The target, a VOC family protein from Pseudomonadota, had this sequence: MIHHFSIPARDPAAVAAVLAEMIGGRAFRFPGPLPGAAMAVSGDPHGTMIEVYPDSVAMARGEGDEPVSYIPVPTDDRCMPFHALLSVPLDCAAIEAVGNRAGWRTRLFGRAAPGLPPVFHVIEVWVENRILLEVVPADLIGVYETYMQFERMDALHLSL

The starting binder, a nanobody, had this sequence: QVQLQESGGGLVQPGGSLRLSCAASGYISKYASTNWVRQAPGEGREWVSGIFLPFGLKYYADSVKGRFTIARDNVKNTLYLLMDSLKSDDTAVYYCARNDNGAFLLEFFDYWGQGTQVTVSS

The predicted pose of the binder on its target:
């Protein structure tokens, strides 16, 4: 479904290595035009992977018939609304160990509407302590999958 | 083969205390949620409190926070609810319930006990 996405990093190769361990895959240099870009490849049959770009560049739309370009930007440590949820072939303790060895805030939380019990749990993995990835053992993703259905969203009156 | 059995209910005066127990048999997932749910006469079921077994995270409904304490004895596989400062609106049948994947929503609970009656009456 989602085959890949990218995140910014101060140290793309180091981030890709940690993410590769997290997803049970391998880290590679990314063969695109950006020096220092890396990727964590899952090894699954769908080619699922995470690209990691230097945080000194951004993607800019092309003009006319030109594709995306990469432009220099100042680095900063601002938090972003971007996040993703991943299921991984590790249990909760292993996910925490990987993130903690990297020096990243890595902590289990419930997800719930205010005043309600948790619907499911995620491990918040804060990549370089600024980019949120929600990481869930594959054995636990079934609750999320049962919850995130059209019928439940309709019952909650969330259709736009 | 999973069985949950509540005990410890009874009649108590307002301001009193009770301790509920839920003995569990059979397999329990390391990812389980184990929970107390109550149902007052003529009402729907209300989730009261639960433990998510990874890291022992405890959750409470706002209506009971500060008055009820949930605990689990891992050796005996027994869930407890210590209820202090009981009020008349705590009168309900209390159920023990579990989800093996850590959900805390009532519709996900796979196993339920038979319930134990708590009556708070002056």

The site combined a nonpolar surface, including target residues L108, P117, P118, V119, L140 and V143, with the polar H121 and the charged D91, D139 and R152. From the binder's CDR1, Y31 lay against target P137, D139 and L140. CDR2 covered target L108 and H121, while CDR3 reached from the P117–V119 loop to the helical residues V143, T146, Y147 and R152. Numbering is sequential along each chain and follows no antibody scheme.

All structures and outcomes reported here are a model's predictions, plausible but untested by experiment. Each variant was made from the best design up to that point, the incumbent, and compared with it.

F104L, in CDR3, was superior to the start by the score and became the incumbent. Leucine gave up the ring's contact with target H121 but still rested on P117 and P118 and kept the main-chain hydrogen bond to P118. Binder L105 now reached target P117, and binder F108 reached V119, suggesting that the smaller side chain let the loop settle more closely.

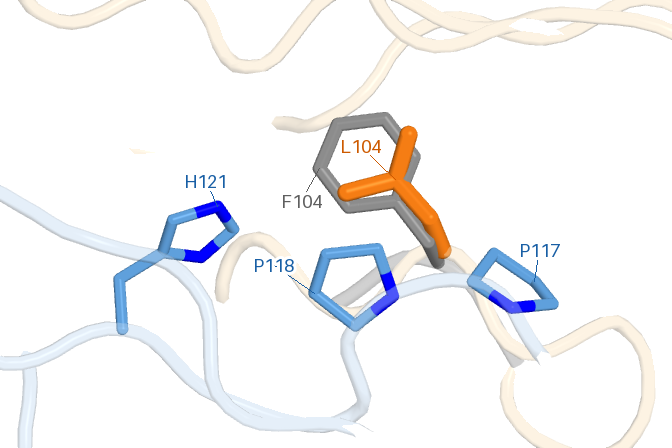
F104L, with the old side chain in gray, the new one in orange, and target P117, P118 and H121 in blue. Only one of the repeated predictions is pictured each time, with dashes for its possible hydrogen bonds; the discussion ignores those that don't recur across predictions.

With Y31E, in CDR1, the modelled interface deteriorated. The incumbent's tyrosine lay against target P137, D139 and L140 and formed a hydrogen bond to D139, whereas glutamate found no lasting partner. The loss of the ring, perhaps compounded by like charges near D139, probably outweighed a new contact between binder A103 and target V143.

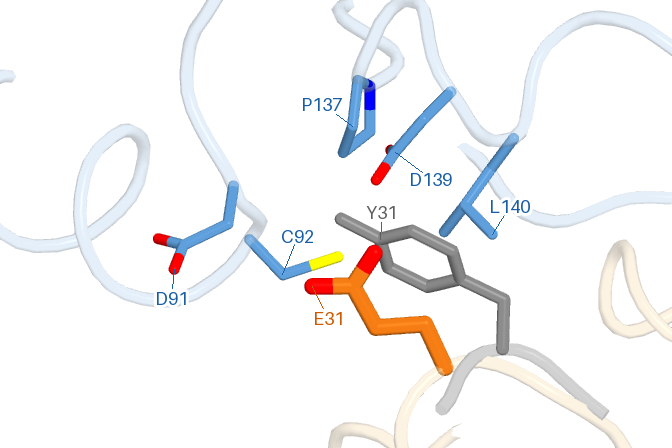
Y31E beside target P137, D139 and L140.

Y31I was predicted to destabilize the complex severely. The binder could no longer be placed reliably, so there were no new contacts to interpret. Nonpolar character alone seemed insufficient here, possibly because a short, branched side chain cannot cover the surface that a flat ring does.

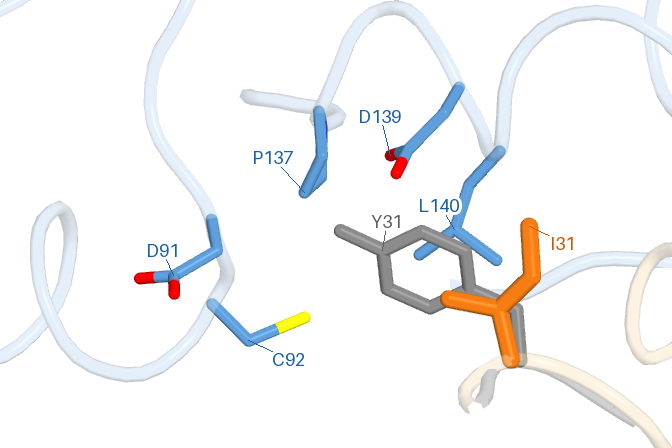
Position 31 in the Y31I variant, with target P137, D139 and L140.

The CDR2 change F52L was inferior by the score. Phenylalanine had spanned target L108, H121 and L140, but leucine met only H121. Although binder A103 gained a contact with target V143, the smaller side chain apparently could not bridge the target's leucines.

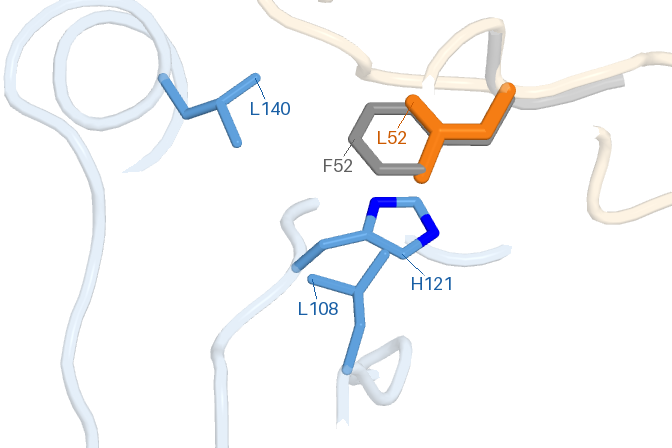
F52L among target L108, H121 and L140.

N101L, in CDR3, was predicted to stabilize the complex and was carried forward alongside F104L. Asparagine had touched only target V143; leucine extended to G142 as well, and binder Y59 came to rest against target H121. A glycine leaves the surface of a helix exposed, and a nonpolar side chain plausibly suited that patch better than an amide, which is costly to remove from water.

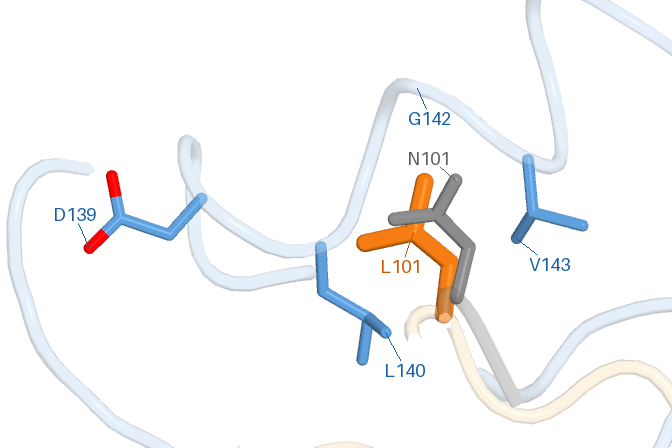
N101L near target L140, G142 and V143.

The modelled interface deteriorated with Y31W. Tryptophan retained target D139 and L140 but exchanged P137 for D91, and binder F52 lost its contact with L140. The larger ring appeared to sit differently, at some cost to the packing around it.

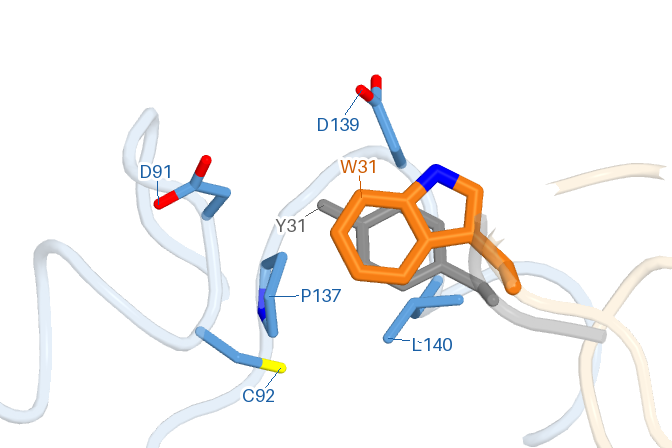
Y31W with target D91, P137, D139 and L140.

Y31V was far inferior by the score. Of the tyrosine's partners on the target, valine kept only L140. The salt bridge from binder K30 to target D91 also disappeared, as did the contacts of binder F52 with target L108 and binder F55 with target E96. These wider losses suggested that the tyrosine helped to position both CDR1 and CDR2.

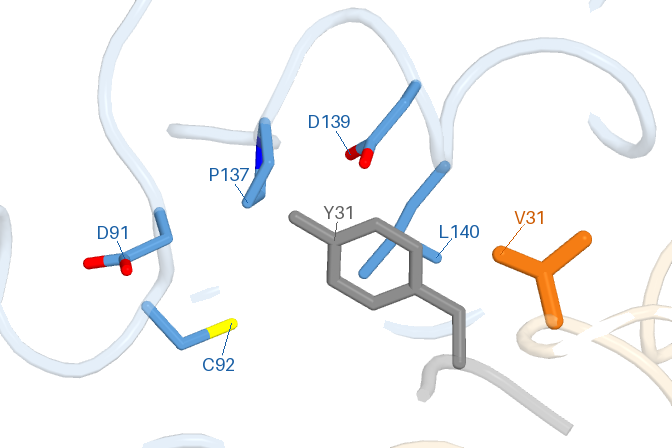
Y31V and target residues D91, P137, D139 and L140.

F52Q caused the modelled interface to deteriorate sharply. The phenyl ring that had lain against target L108, H121 and L140 gave way to a flexible amide, and the model reached no dependable arrangement of the complex. A polar group was presumably a poor match for the leucines, though no contacts were available to confirm this.

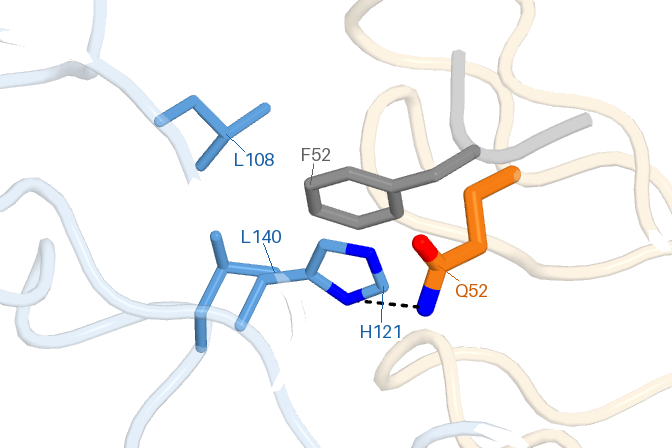
F52Q shown with target L108, H121 and L140.

Y31F, which removed only a hydroxyl group, was predicted to destabilize the complex. The ring stayed on target D139 and L140 but left P137. Binder F52 lost target L140, and binder F108 lost target V143, which binder A103 now touched. The hydroxyl may have helped to orient the ring, but its earlier hydrogen bond to D139 was not seen in this incumbent and could not simply be taken as the cause.

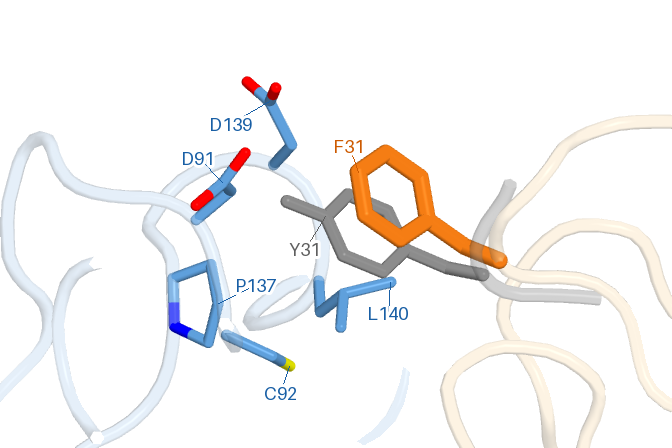
Y31F alongside target P137, D139 and L140.

F52Y, which added a hydroxyl group, was inferior to the incumbent by the score. Tyrosine preserved the contacts with target L108 and H121 but not with L140, and binder Y31 slipped away from target P137. The space seemed to suit a plain phenyl ring better than one with a polar tip.

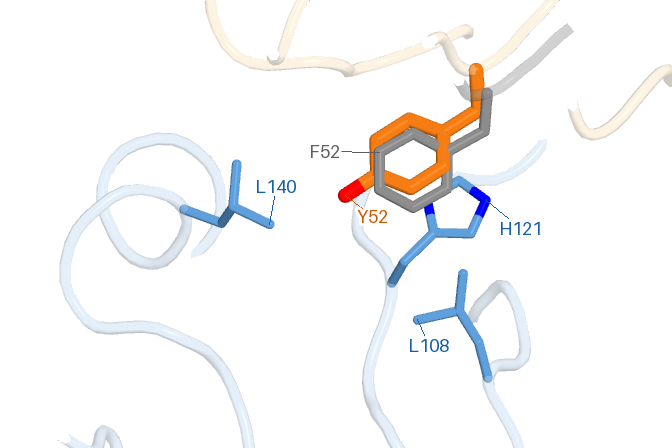
Position 52 in the F52Y variant, with target L108, H121 and L140.

A large destabilization was predicted for L104P, in CDR3. Leucine had rested on target P117 and P118, with its main chain hydrogen-bonded to that of P118; the proline variant yielded no trustworthy binding geometry. Proline restricts the backbone and lacks an amide hydrogen, and either property could have disrupted this pairing of loops.

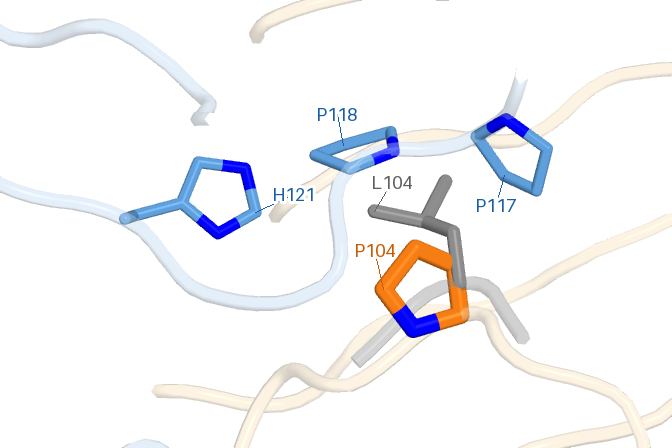
L104P beside target P117 and P118.

With F108L, further along CDR3, the modelled interface deteriorated. Phenylalanine had nestled among target V119, V143, T146, Y147 and R152. Leucine lost T146 and only grazed the others, while binder Y59 lost its packing against target H121. The broad face of the ring was probably needed to fill this part of the site.

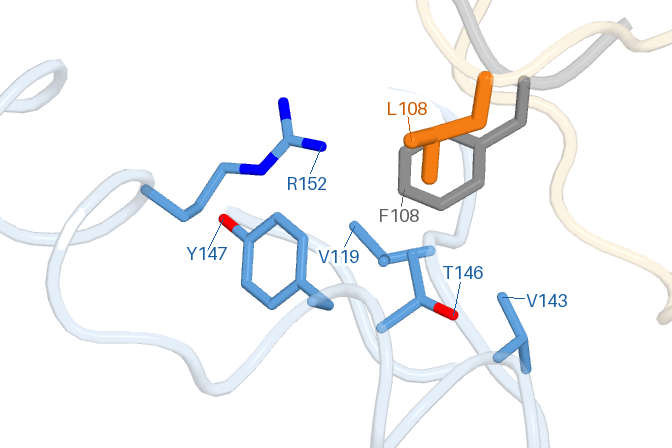
F108L among target V119, V143, T146, Y147 and R152.

By the score, the CDR2 change P54G was greatly inferior. Proline had touched target C92, whereas glycine made no persistent contact. Binder Y31 moved from target P137 and D139 to C92, and binder F52 lost target L140, although binder A103 gained V143. The rigid proline may have held CDR2 in a shape that supported the nearby aromatic residues.

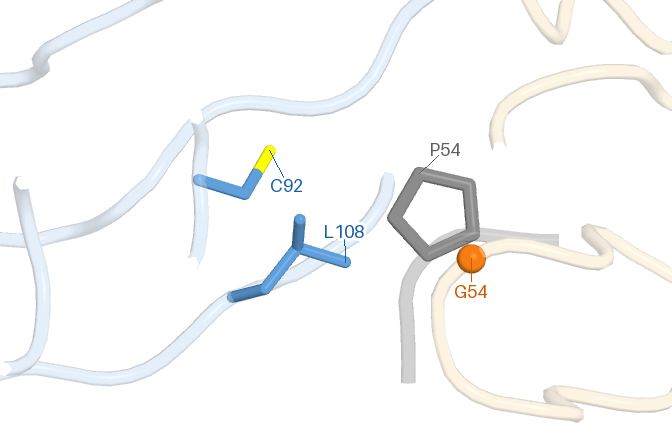
P54G with target C92 and L108.

F55G, at the adjacent position, improved the modelled interface, and this variant became the incumbent. Phenylalanine had lain across target C92, A93, E96 and L108, while glycine merely brushed L108, so the contacts did not explain the gain. Glycine may have eased a turn in the loop, or the bulky ring may have fitted awkwardly beside the charged E96.

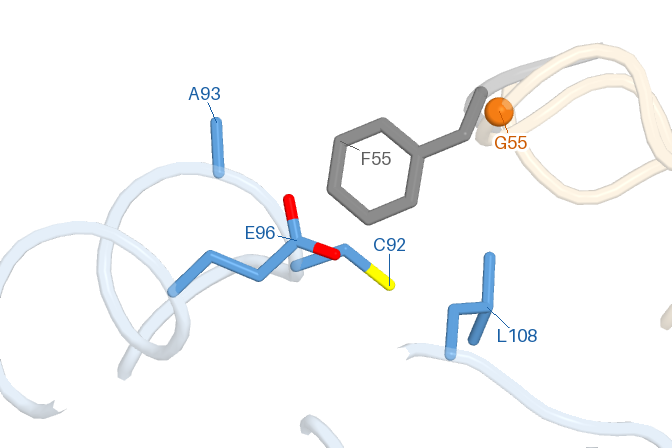
F55G near target C92, A93, E96 and L108.

F52M was predicted to destabilize the complex markedly. In the new incumbent, phenylalanine touched target L108 and H121; methionine kept H121 and reached L140 but lost L108. Contact with L140 was therefore not enough, and a flexible chain seemed a poor substitute for a rigid ring against L108.

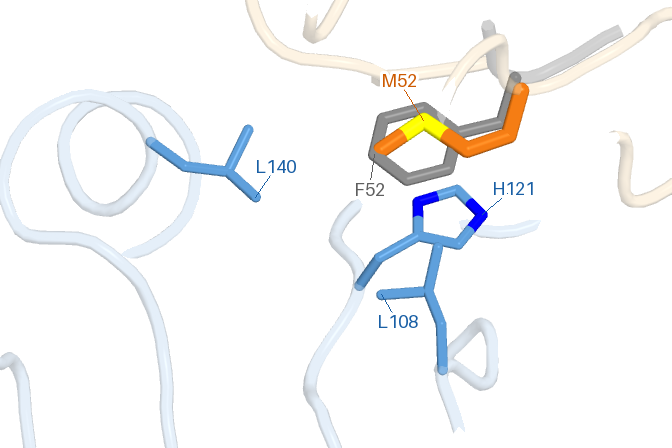
F52M beside target L108, H121 and L140.

The best design overall carried F55G, N101L and F104L. It was far superior to the start by the score, and its interface was modelled with confidence. Its sequence was: QVQLQESGGGLVQPGGSLRLSCAASGYISKYASTNWVRQAPGEGREWVSGIFLPGGLKYYADSVKGRFTIARDNVKNTLYLLMDSLKSDDTAVYYCARNDLGALLLEFFDYWGQGTQVTVSS

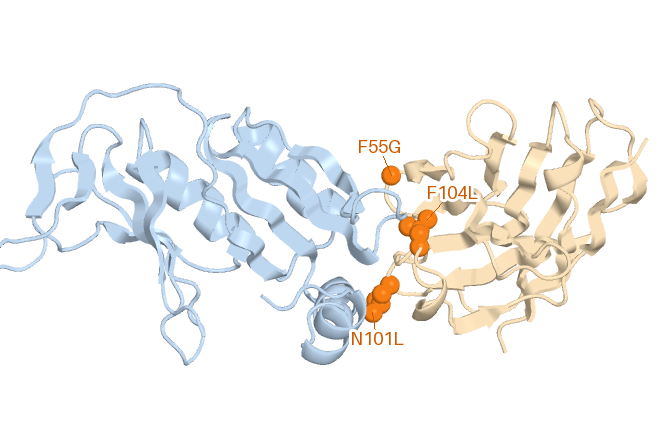
The whole final complex, with the target in pale blue, the binder in pale orange, and the side chains that differ from the start as orange spheres.

For this target, the predictions favored particular aromatic side chains on the binder: tyrosine at 31 against target P137, D139 and L140; phenylalanine at 52 against L108 and H121; and phenylalanine at 108 among V119, V143, T146, Y147 and R152. In CDR3 they also favored leucine at 101, over target L140, G142 and V143, and leucine at 104, on P117 and P118 with its main-chain hydrogen bond intact. In CDR2 they preferred proline at 54 followed by glycine at 55.

Polar contacts accompanied this packing in the final model. Binder K30 and E107 formed salt bridges with target D91 and R152, respectively, and binder Y59 and G102 formed hydrogen bonds with target H121. These positions were not varied, so their individual contributions remained unknown.

The predictions weighed most heavily against short branched side chains at binder position 31, flexible ones at 52, glycine at 54 and proline at 104. They also disfavored an acidic residue at 31, leucine at 52 or 108, and even close aromatic relatives at 31 and 52. Bulk alone was a poor guide: replacing phenylalanine with something smaller was favorable at 55 and 104 but unfavorable at 52 and 108.